Interviewer: A tyrosine sits among small residues and lysines on the first helix of our target, a bacterial DUF86 domain-containing protein.

The target sequence is: MNIKLVGSYYTKIVKSLKYLNYTYQRVLQLPVDPTQMSDPEKEVWDGFVTRFARSSDLFLSKFVKAYVRADDPAFDGSFRDHLNRAEKLRLIDSVDPWLEIRELRNVLVHEYSDSDLKNIFEKMIRYTPMVLDLEKRLAHASQGF

The starting minibinder is: NDDDDDDDDPLVRLVEAAYSKIEELIEAGNVEGARQLVEDFPRQHPDQPGIAQFIQNFFLVILKRHAQQ

In silico complex, binder last:
């Protein structure tokens, strides 16, 4: 695996995290309950959800895959296999939070009740600090190459 | 094609150009030119310490592979 590819995805993640952090700071000032949102507030939340999904997908679908294969070019496996290996390599502390983060993006493709959306939004708010921490965590991990 | 839109970002293009130039310089035997590029990056972009770290690590990997040829 080309180490250049890992670095390329890191740069894209850094860029995406700036957009995520901007929208994160805005939604922290807004209702989390969709029934209490104005139309402009819903637009801000849509932007945050999109940036959360983009940043987490860049990490989970692109960076992790490239990183694991840079360590072991013969590696092949499922999405969970890649996360298990990332945990072993200390790229992440635990697999389960990242599996839940991956599931949260389903909000983009499925219909949910307002009650279910509120729960999803609350979880996204709670997980965003961990996603934002990737900037520092992944730079630290690069020292082991 | 969302990845193509990210590739047009000025920072992404700048960093991709840096990686390509490091490869070119080392392949041509100009290790000091590559080292200077790597050392210049954090001075020119002090707000991007993580990217600077990745560029430095890339340089060291490519240099090691070149030395083994």
């Amino acid at each position: 695996m080309n180490i250049k590819l890992v670095g390329s995805y890191y740069t894209k993640i850094v860029k995406s995290l700036k957009y995520l952090n901007y929208t994160y700071q805005r939604v922290l000032q807004l209702p989390v309950d969709p029934t209490q949102m104005s139309d402009p507030e819903k637009e801000v939340w849509d932007g945050f959800v999109t940036r959360f999904a983009r940043s987490s997908d860049l990490f989970l679908s692109k960076f992790v895959k490239a990183y694991v294969r840079a360590d072991d070019p013969a590696f092949d496996g499922s999405f969970r296999d890649h996360l298990n290996r990332a945990e072993k390599l200390r790229l992440i502390d635990s697999v389960d939070p990242w599996l839940e983060i991956r599931e949260l993006r389903n909000v983009l493709v499925h219909e949910y009740s307002d009650s279910d959306l509120k729960n999803i939004f609350e979880k996204m708010i709670r997980y965003t600090p961990m996603v934002l921490d990737l900037e520092k965590r992944l730079a630290h991990a690069s020292q082991g190459f | 094609n969302d990845d193509d839109d990210d590739d047009d970002d000025p920072l992404v293009r700048l960093v991709e150009a840096a990686y390509s130039k490091i490869e070119e310089l080392i392949e041509a035997g100009n290790v000091e030119g590559a080292r200077q590029l790597v050392e210049d990056f954090p001075r020119q972009h002090p707000d991007q310490p993580g990217i600077a770290q990745f560029i430095q690590n890339f340089f060291l990997v490519i240099l090691k592979r070149h030395a083994q040829q």

How should we read what follows?

Designer: Structures and binding effects alike are model predictions, so experiments might disagree. Each trial edits the current lead, initially the starting binder, and only edits that improve on it are kept.

Interviewer: Take V12A first. The binder's valine, in helix 1, rests against target K12.

Designer: This is expected to reduce affinity. Alanine only grazes target T11, and binder D7 loses its salt bridge to target K12. Valine's bulk probably helps position that lysine.

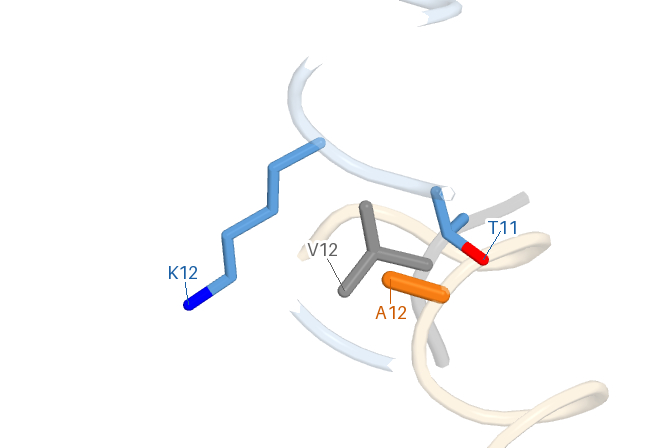
V12A beside target T11 and K12, with the old side chain gray, the new one orange and target residues blue. Only one of the repeated predictions is pictured each time, with dashes for its possible hydrogen bonds; a bond that most other predictions lack is treated as absent in the text.

Interviewer: What about I51L, in helix 3, where isoleucine meets target Y10 and T11?

Designer: Lower affinity is expected. Leucine keeps both contacts, but binder F54 loses target F63 and L138. The different branching may shift the neighboring packing.

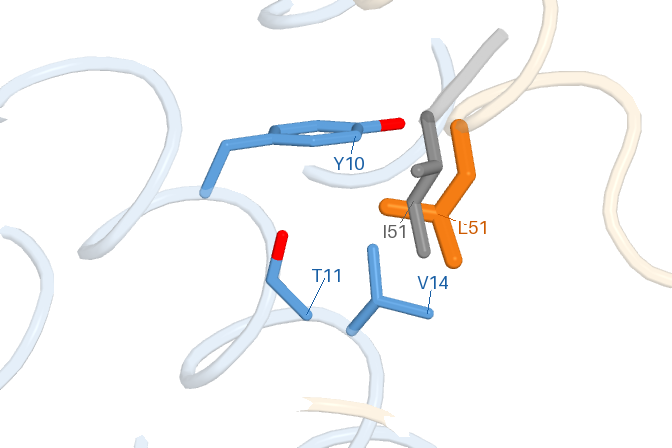
I51L with target Y10, T11 and V14.

Interviewer: D9E/F58W changes a loop aspartate paired with target K15 and a phenylalanine lying on target I3 and K4.

Designer: The pair is expected to reduce affinity. Glutamate preserves the salt bridge, but tryptophan leaves I3, and binder S20 and N57 each lose a hydrogen bond. The larger ring may fit poorly, though neither edit is isolated.

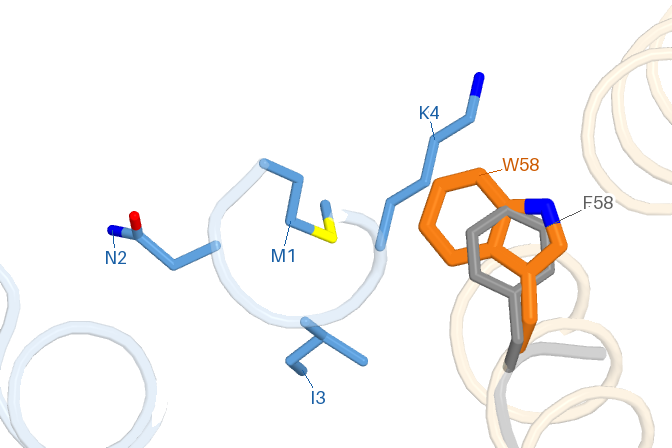
F58W near target I3 and K4.

Interviewer: And L11Q? That helix 1 leucine leans on target T11.

Designer: Affinity is expected to fall. Glutamine scarcely reaches T11, and binder I51 loses it too. A polar amide presumably covers this spot less well.

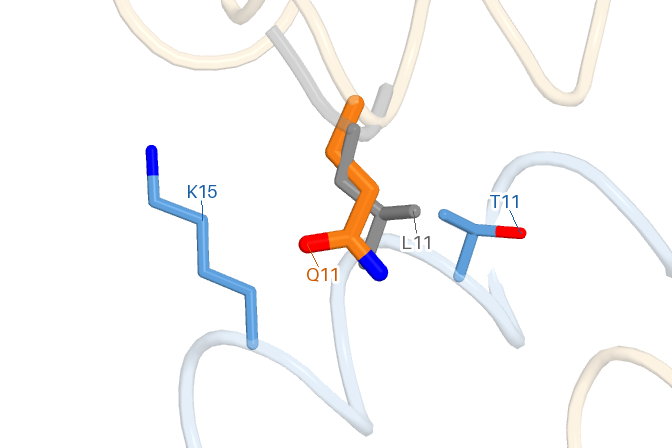
L11Q alongside target T11 and K15.

Interviewer: F54R replaces a helix 3 ring nestled among target V6, G7, Y10, F63, L138, A139 and S142.

Designer: It is expected to reduce affinity sharply. No reliable bound arrangement emerges, plausibly because burying a charge in this largely nonpolar pocket is costly.

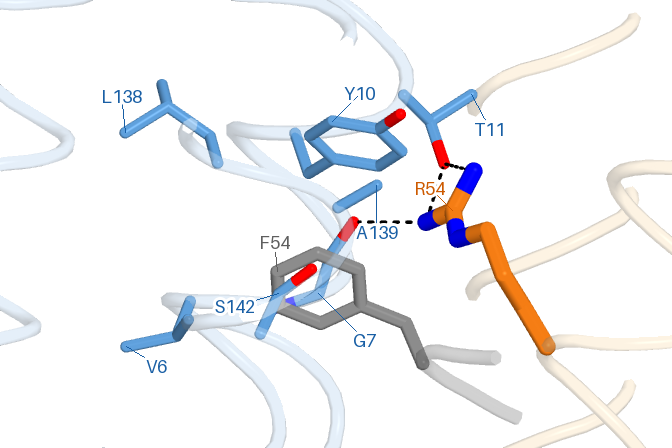
F54R with target V6, Y10, L138 and S142.

Interviewer: How does F54T fare in that same pocket?

Designer: A large drop in affinity is expected here too. Threonine retains only target Y10. Together, these variants suggest the pocket needs both bulk and nonpolar character.

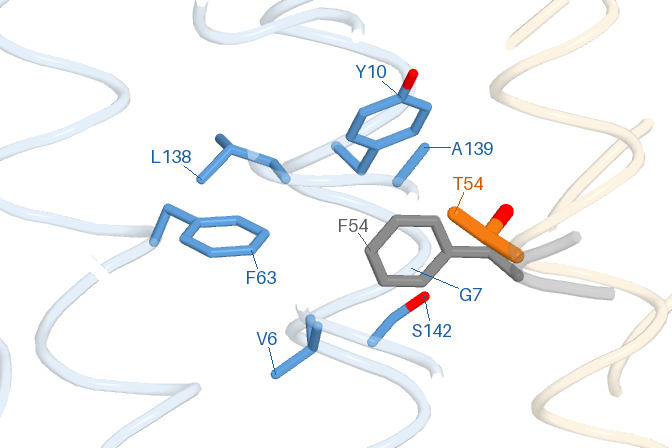
F54T with target Y10, F63 and L138.

Interviewer: V15Y/S20I alters helix 1, where valine touches target T11 and serine hydrogen-bonds to target K4.

Designer: Together they are expected to reduce affinity greatly, and the binder's placement becomes uncertain. Tyrosine may crowd the interface, while isoleucine's side chain cannot hydrogen-bond. Either could be responsible.

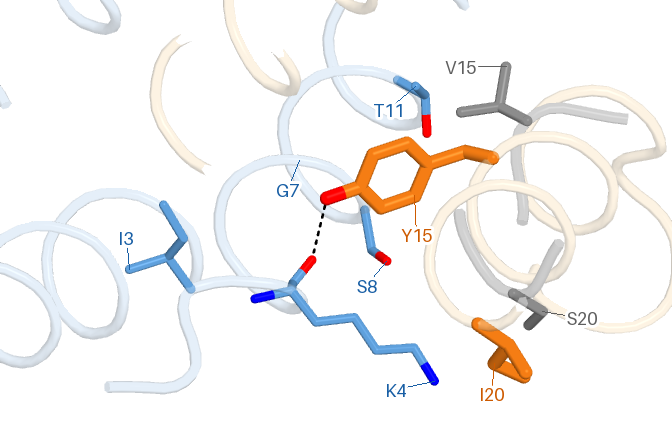
V15Y/S20I facing target K4, G7, S8 and T11.

Interviewer: What does I51Q do at the isoleucine contacting target Y10 and T11?

Designer: Expected affinity falls steeply, with no dependable pose. Given the leucine result, this position seems sensitive to both shape and polarity.

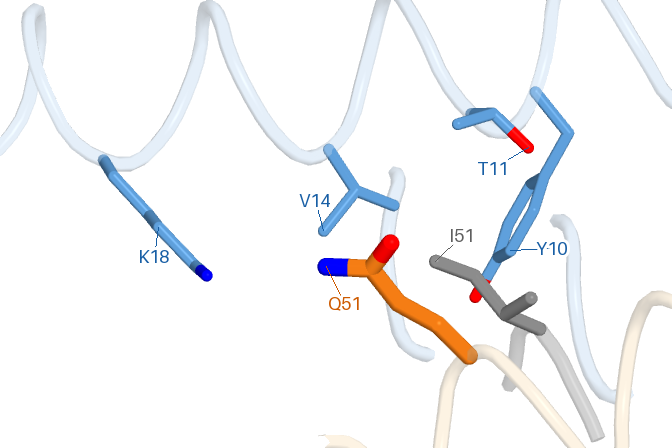
I51Q near target Y10, T11 and V14.

Interviewer: In D9E/N57G, the aspartate pairs with target K15, and the helix 3 asparagine hydrogen-bonds to target S142 and its backbone.

Designer: That is expected to reduce affinity. Glutamate only brushes K15, glycine holds no lasting contact, and binder D7 loses target K12. Glycine may also loosen the helix, but D9E, never tried alone, could contribute.

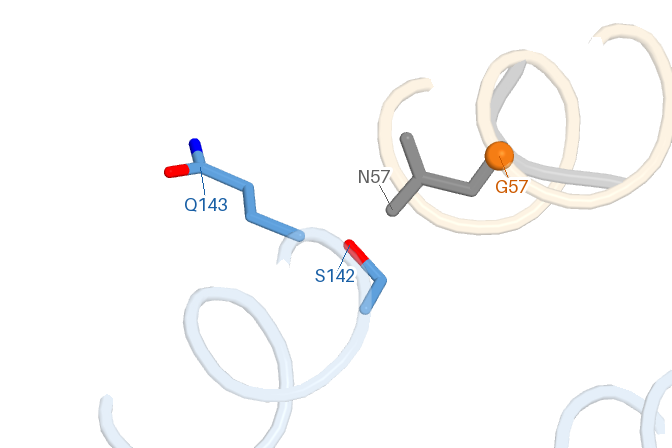
N57G beside target S142 and Q143.

Interviewer: Consider F58L/R65F. The phenylalanine covers target I3 and K4, while the arginine just reaches target M1.

Designer: A reduction in affinity is expected. Leucine keeps only I3, and binder F65 finds no stable partner, while contacts elsewhere come and go. Both replacements for binder F58 touch just one of its partners, so spanning the two may matter, though neither was made alone.

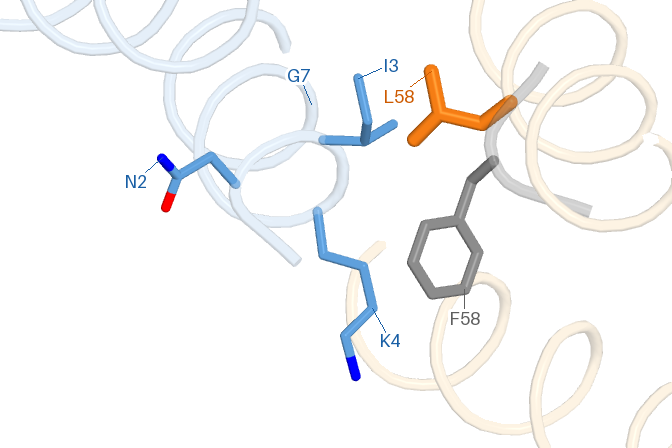
F58L with target I3, K4 and G7.

Interviewer: E23Q swaps the helix 1 glutamate, salt-bridged to target K4, for an amide.

Designer: It is expected to reduce affinity severely, leaving the binding geometry unresolved. Since the size hardly changes, the negative charge is probably what counts.

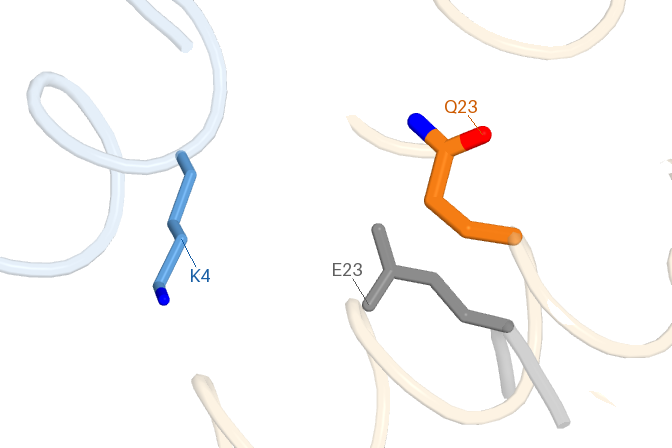
E23Q opposite target K4.

Interviewer: D6Y changes a loop aspartate that touches target K12 and forms a salt bridge with target R54.

Designer: This is expected to enhance affinity, and the design becomes the current lead. Tyrosine lies against target K12, K15, S16, Y19, R54 and L58. Lysine and arginine have long hydrocarbon stems, and broad ring packing there likely outweighs the lost salt bridge.

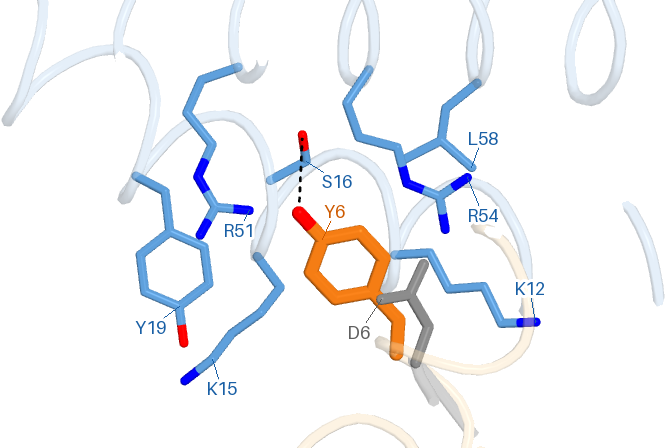
D6Y among target K12, K15, Y19, R54 and L58.

Interviewer: And Y19Q? The binder's own Y19 lies over target K4 and G7.

Designer: Against the new lead, much lower affinity is expected. Glutamine touches K4 and hydrogen-bonds to its backbone but leaves G7, while binder F54 loses target L138 and A139. A flat ring probably suits the open surface over glycine.

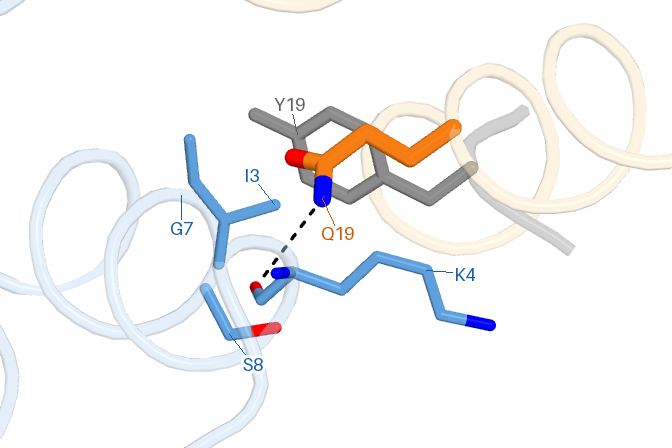
Binder Y19Q near target K4 and G7.

Interviewer: What of I51T/N57F? In the current lead, isoleucine contacts target Y10, T11 and V14, and asparagine hydrogen-bonds to target S142.

Designer: They are expected to reduce affinity substantially. Threonine trades its packing for a hydrogen bond to T11, and phenylalanine merely skims target I3 and S142. Either loss could explain it.

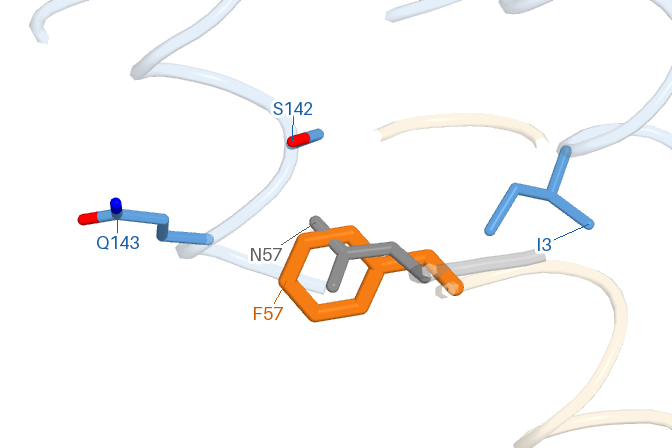
N57F with target I3, S142 and Q143.

Interviewer: G50S adds a side chain in helix 3, where glycine lightly touches target Y10 and A139.

Designer: Affinity is expected to stay about the same, so the edit is dropped. Serine meets target Y10 and E135, but binder I51 and F54 shed some contacts, perhaps cancelling the gain.

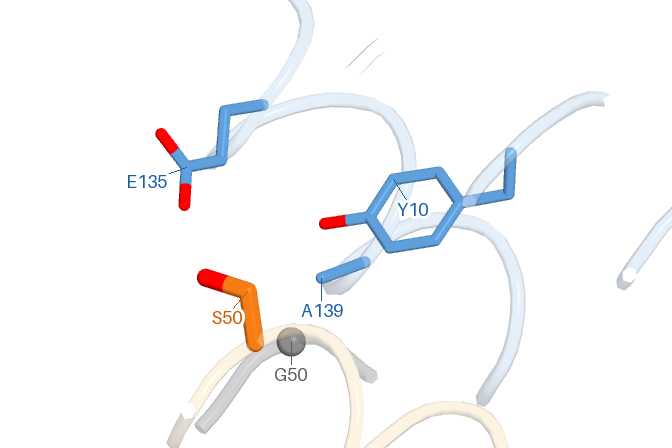
G50S beside target Y10, E135 and A139.

Interviewer: L11A/E16A replaces a leucine now only grazing target T11 and a glutamate hydrogen-bonded to target S8.

Designer: A major loss of affinity is expected, and the binder cannot be placed reliably. The missing hydrogen bond may matter, although the earlier L11Q result suggests the leucine contributes too.

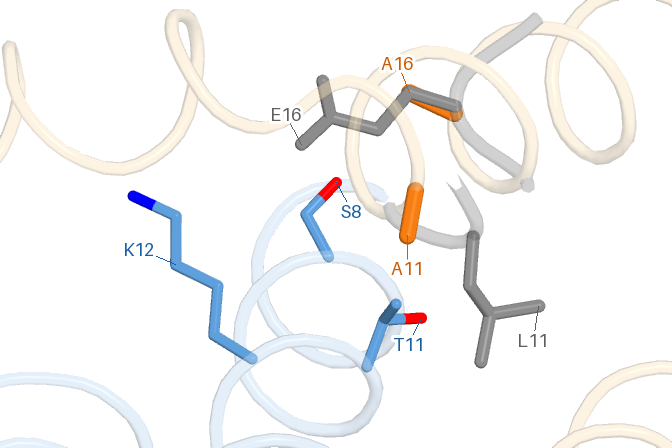
L11A/E16A with target S8, T11 and K12.

Interviewer: G50D/V61F changes that glycine near target Y10 and A139, plus a helix 3 valine resting on target I3.

Designer: The combination is expected to enhance affinity, and both edits are kept. Aspartate forms a salt bridge with target K136, despite touching the like-charged target E135. Phenylalanine spans target M1, I3 and F145. The gain could come from charge pairing, wider packing or both.

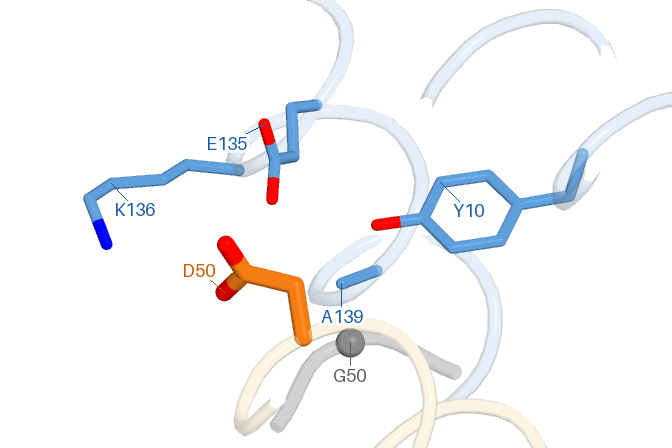
G50D near target Y10, E135 and K136.

Interviewer: Which design comes out best overall?

Designer: The one carrying D6Y/G50D/V61F, which is expected to enhance affinity greatly over the start and has a confidently predicted interface.

Its sequence is: NDDDDYDDDPLVRLVEAAYSKIEELIEAGNVEGARQLVEDFPRQHPDQPDIAQFIQNFFLFILKRHAQQ

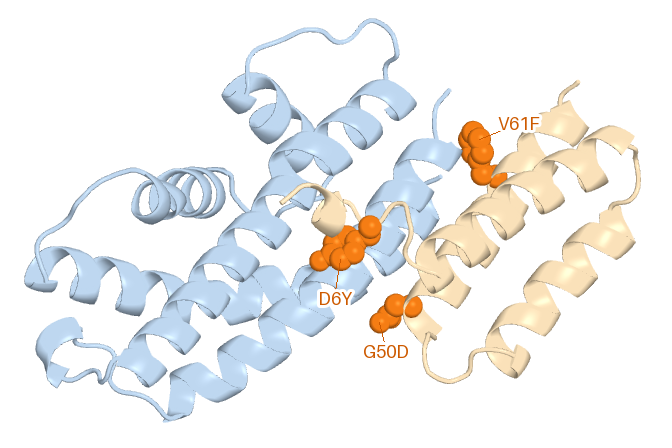
The final complex, with the target pale blue, the binder pale orange and the D6Y/G50D/V61F side chains as orange spheres.

Interviewer: So what does this target want from a binder?

Designer: The predictions favor a nonpolar center, with binder F54 filling the pocket beside target Y10, isoleucine at binder position 51, and binder Y19 covering target G7. Binder L11, V12 and probably V15 and F58 extend that packing. Around it, they favor matched polar partners: binder E23 with target K4 and, less certainly, binder E16 with target S8 and binder N57 with target S142.

At the edges, they favor tyrosine at binder position 6, and aspartate at 50 together with phenylalanine at 61. They argue against shrinking the central side chains, making them polar or charged, or neutralizing binder E23.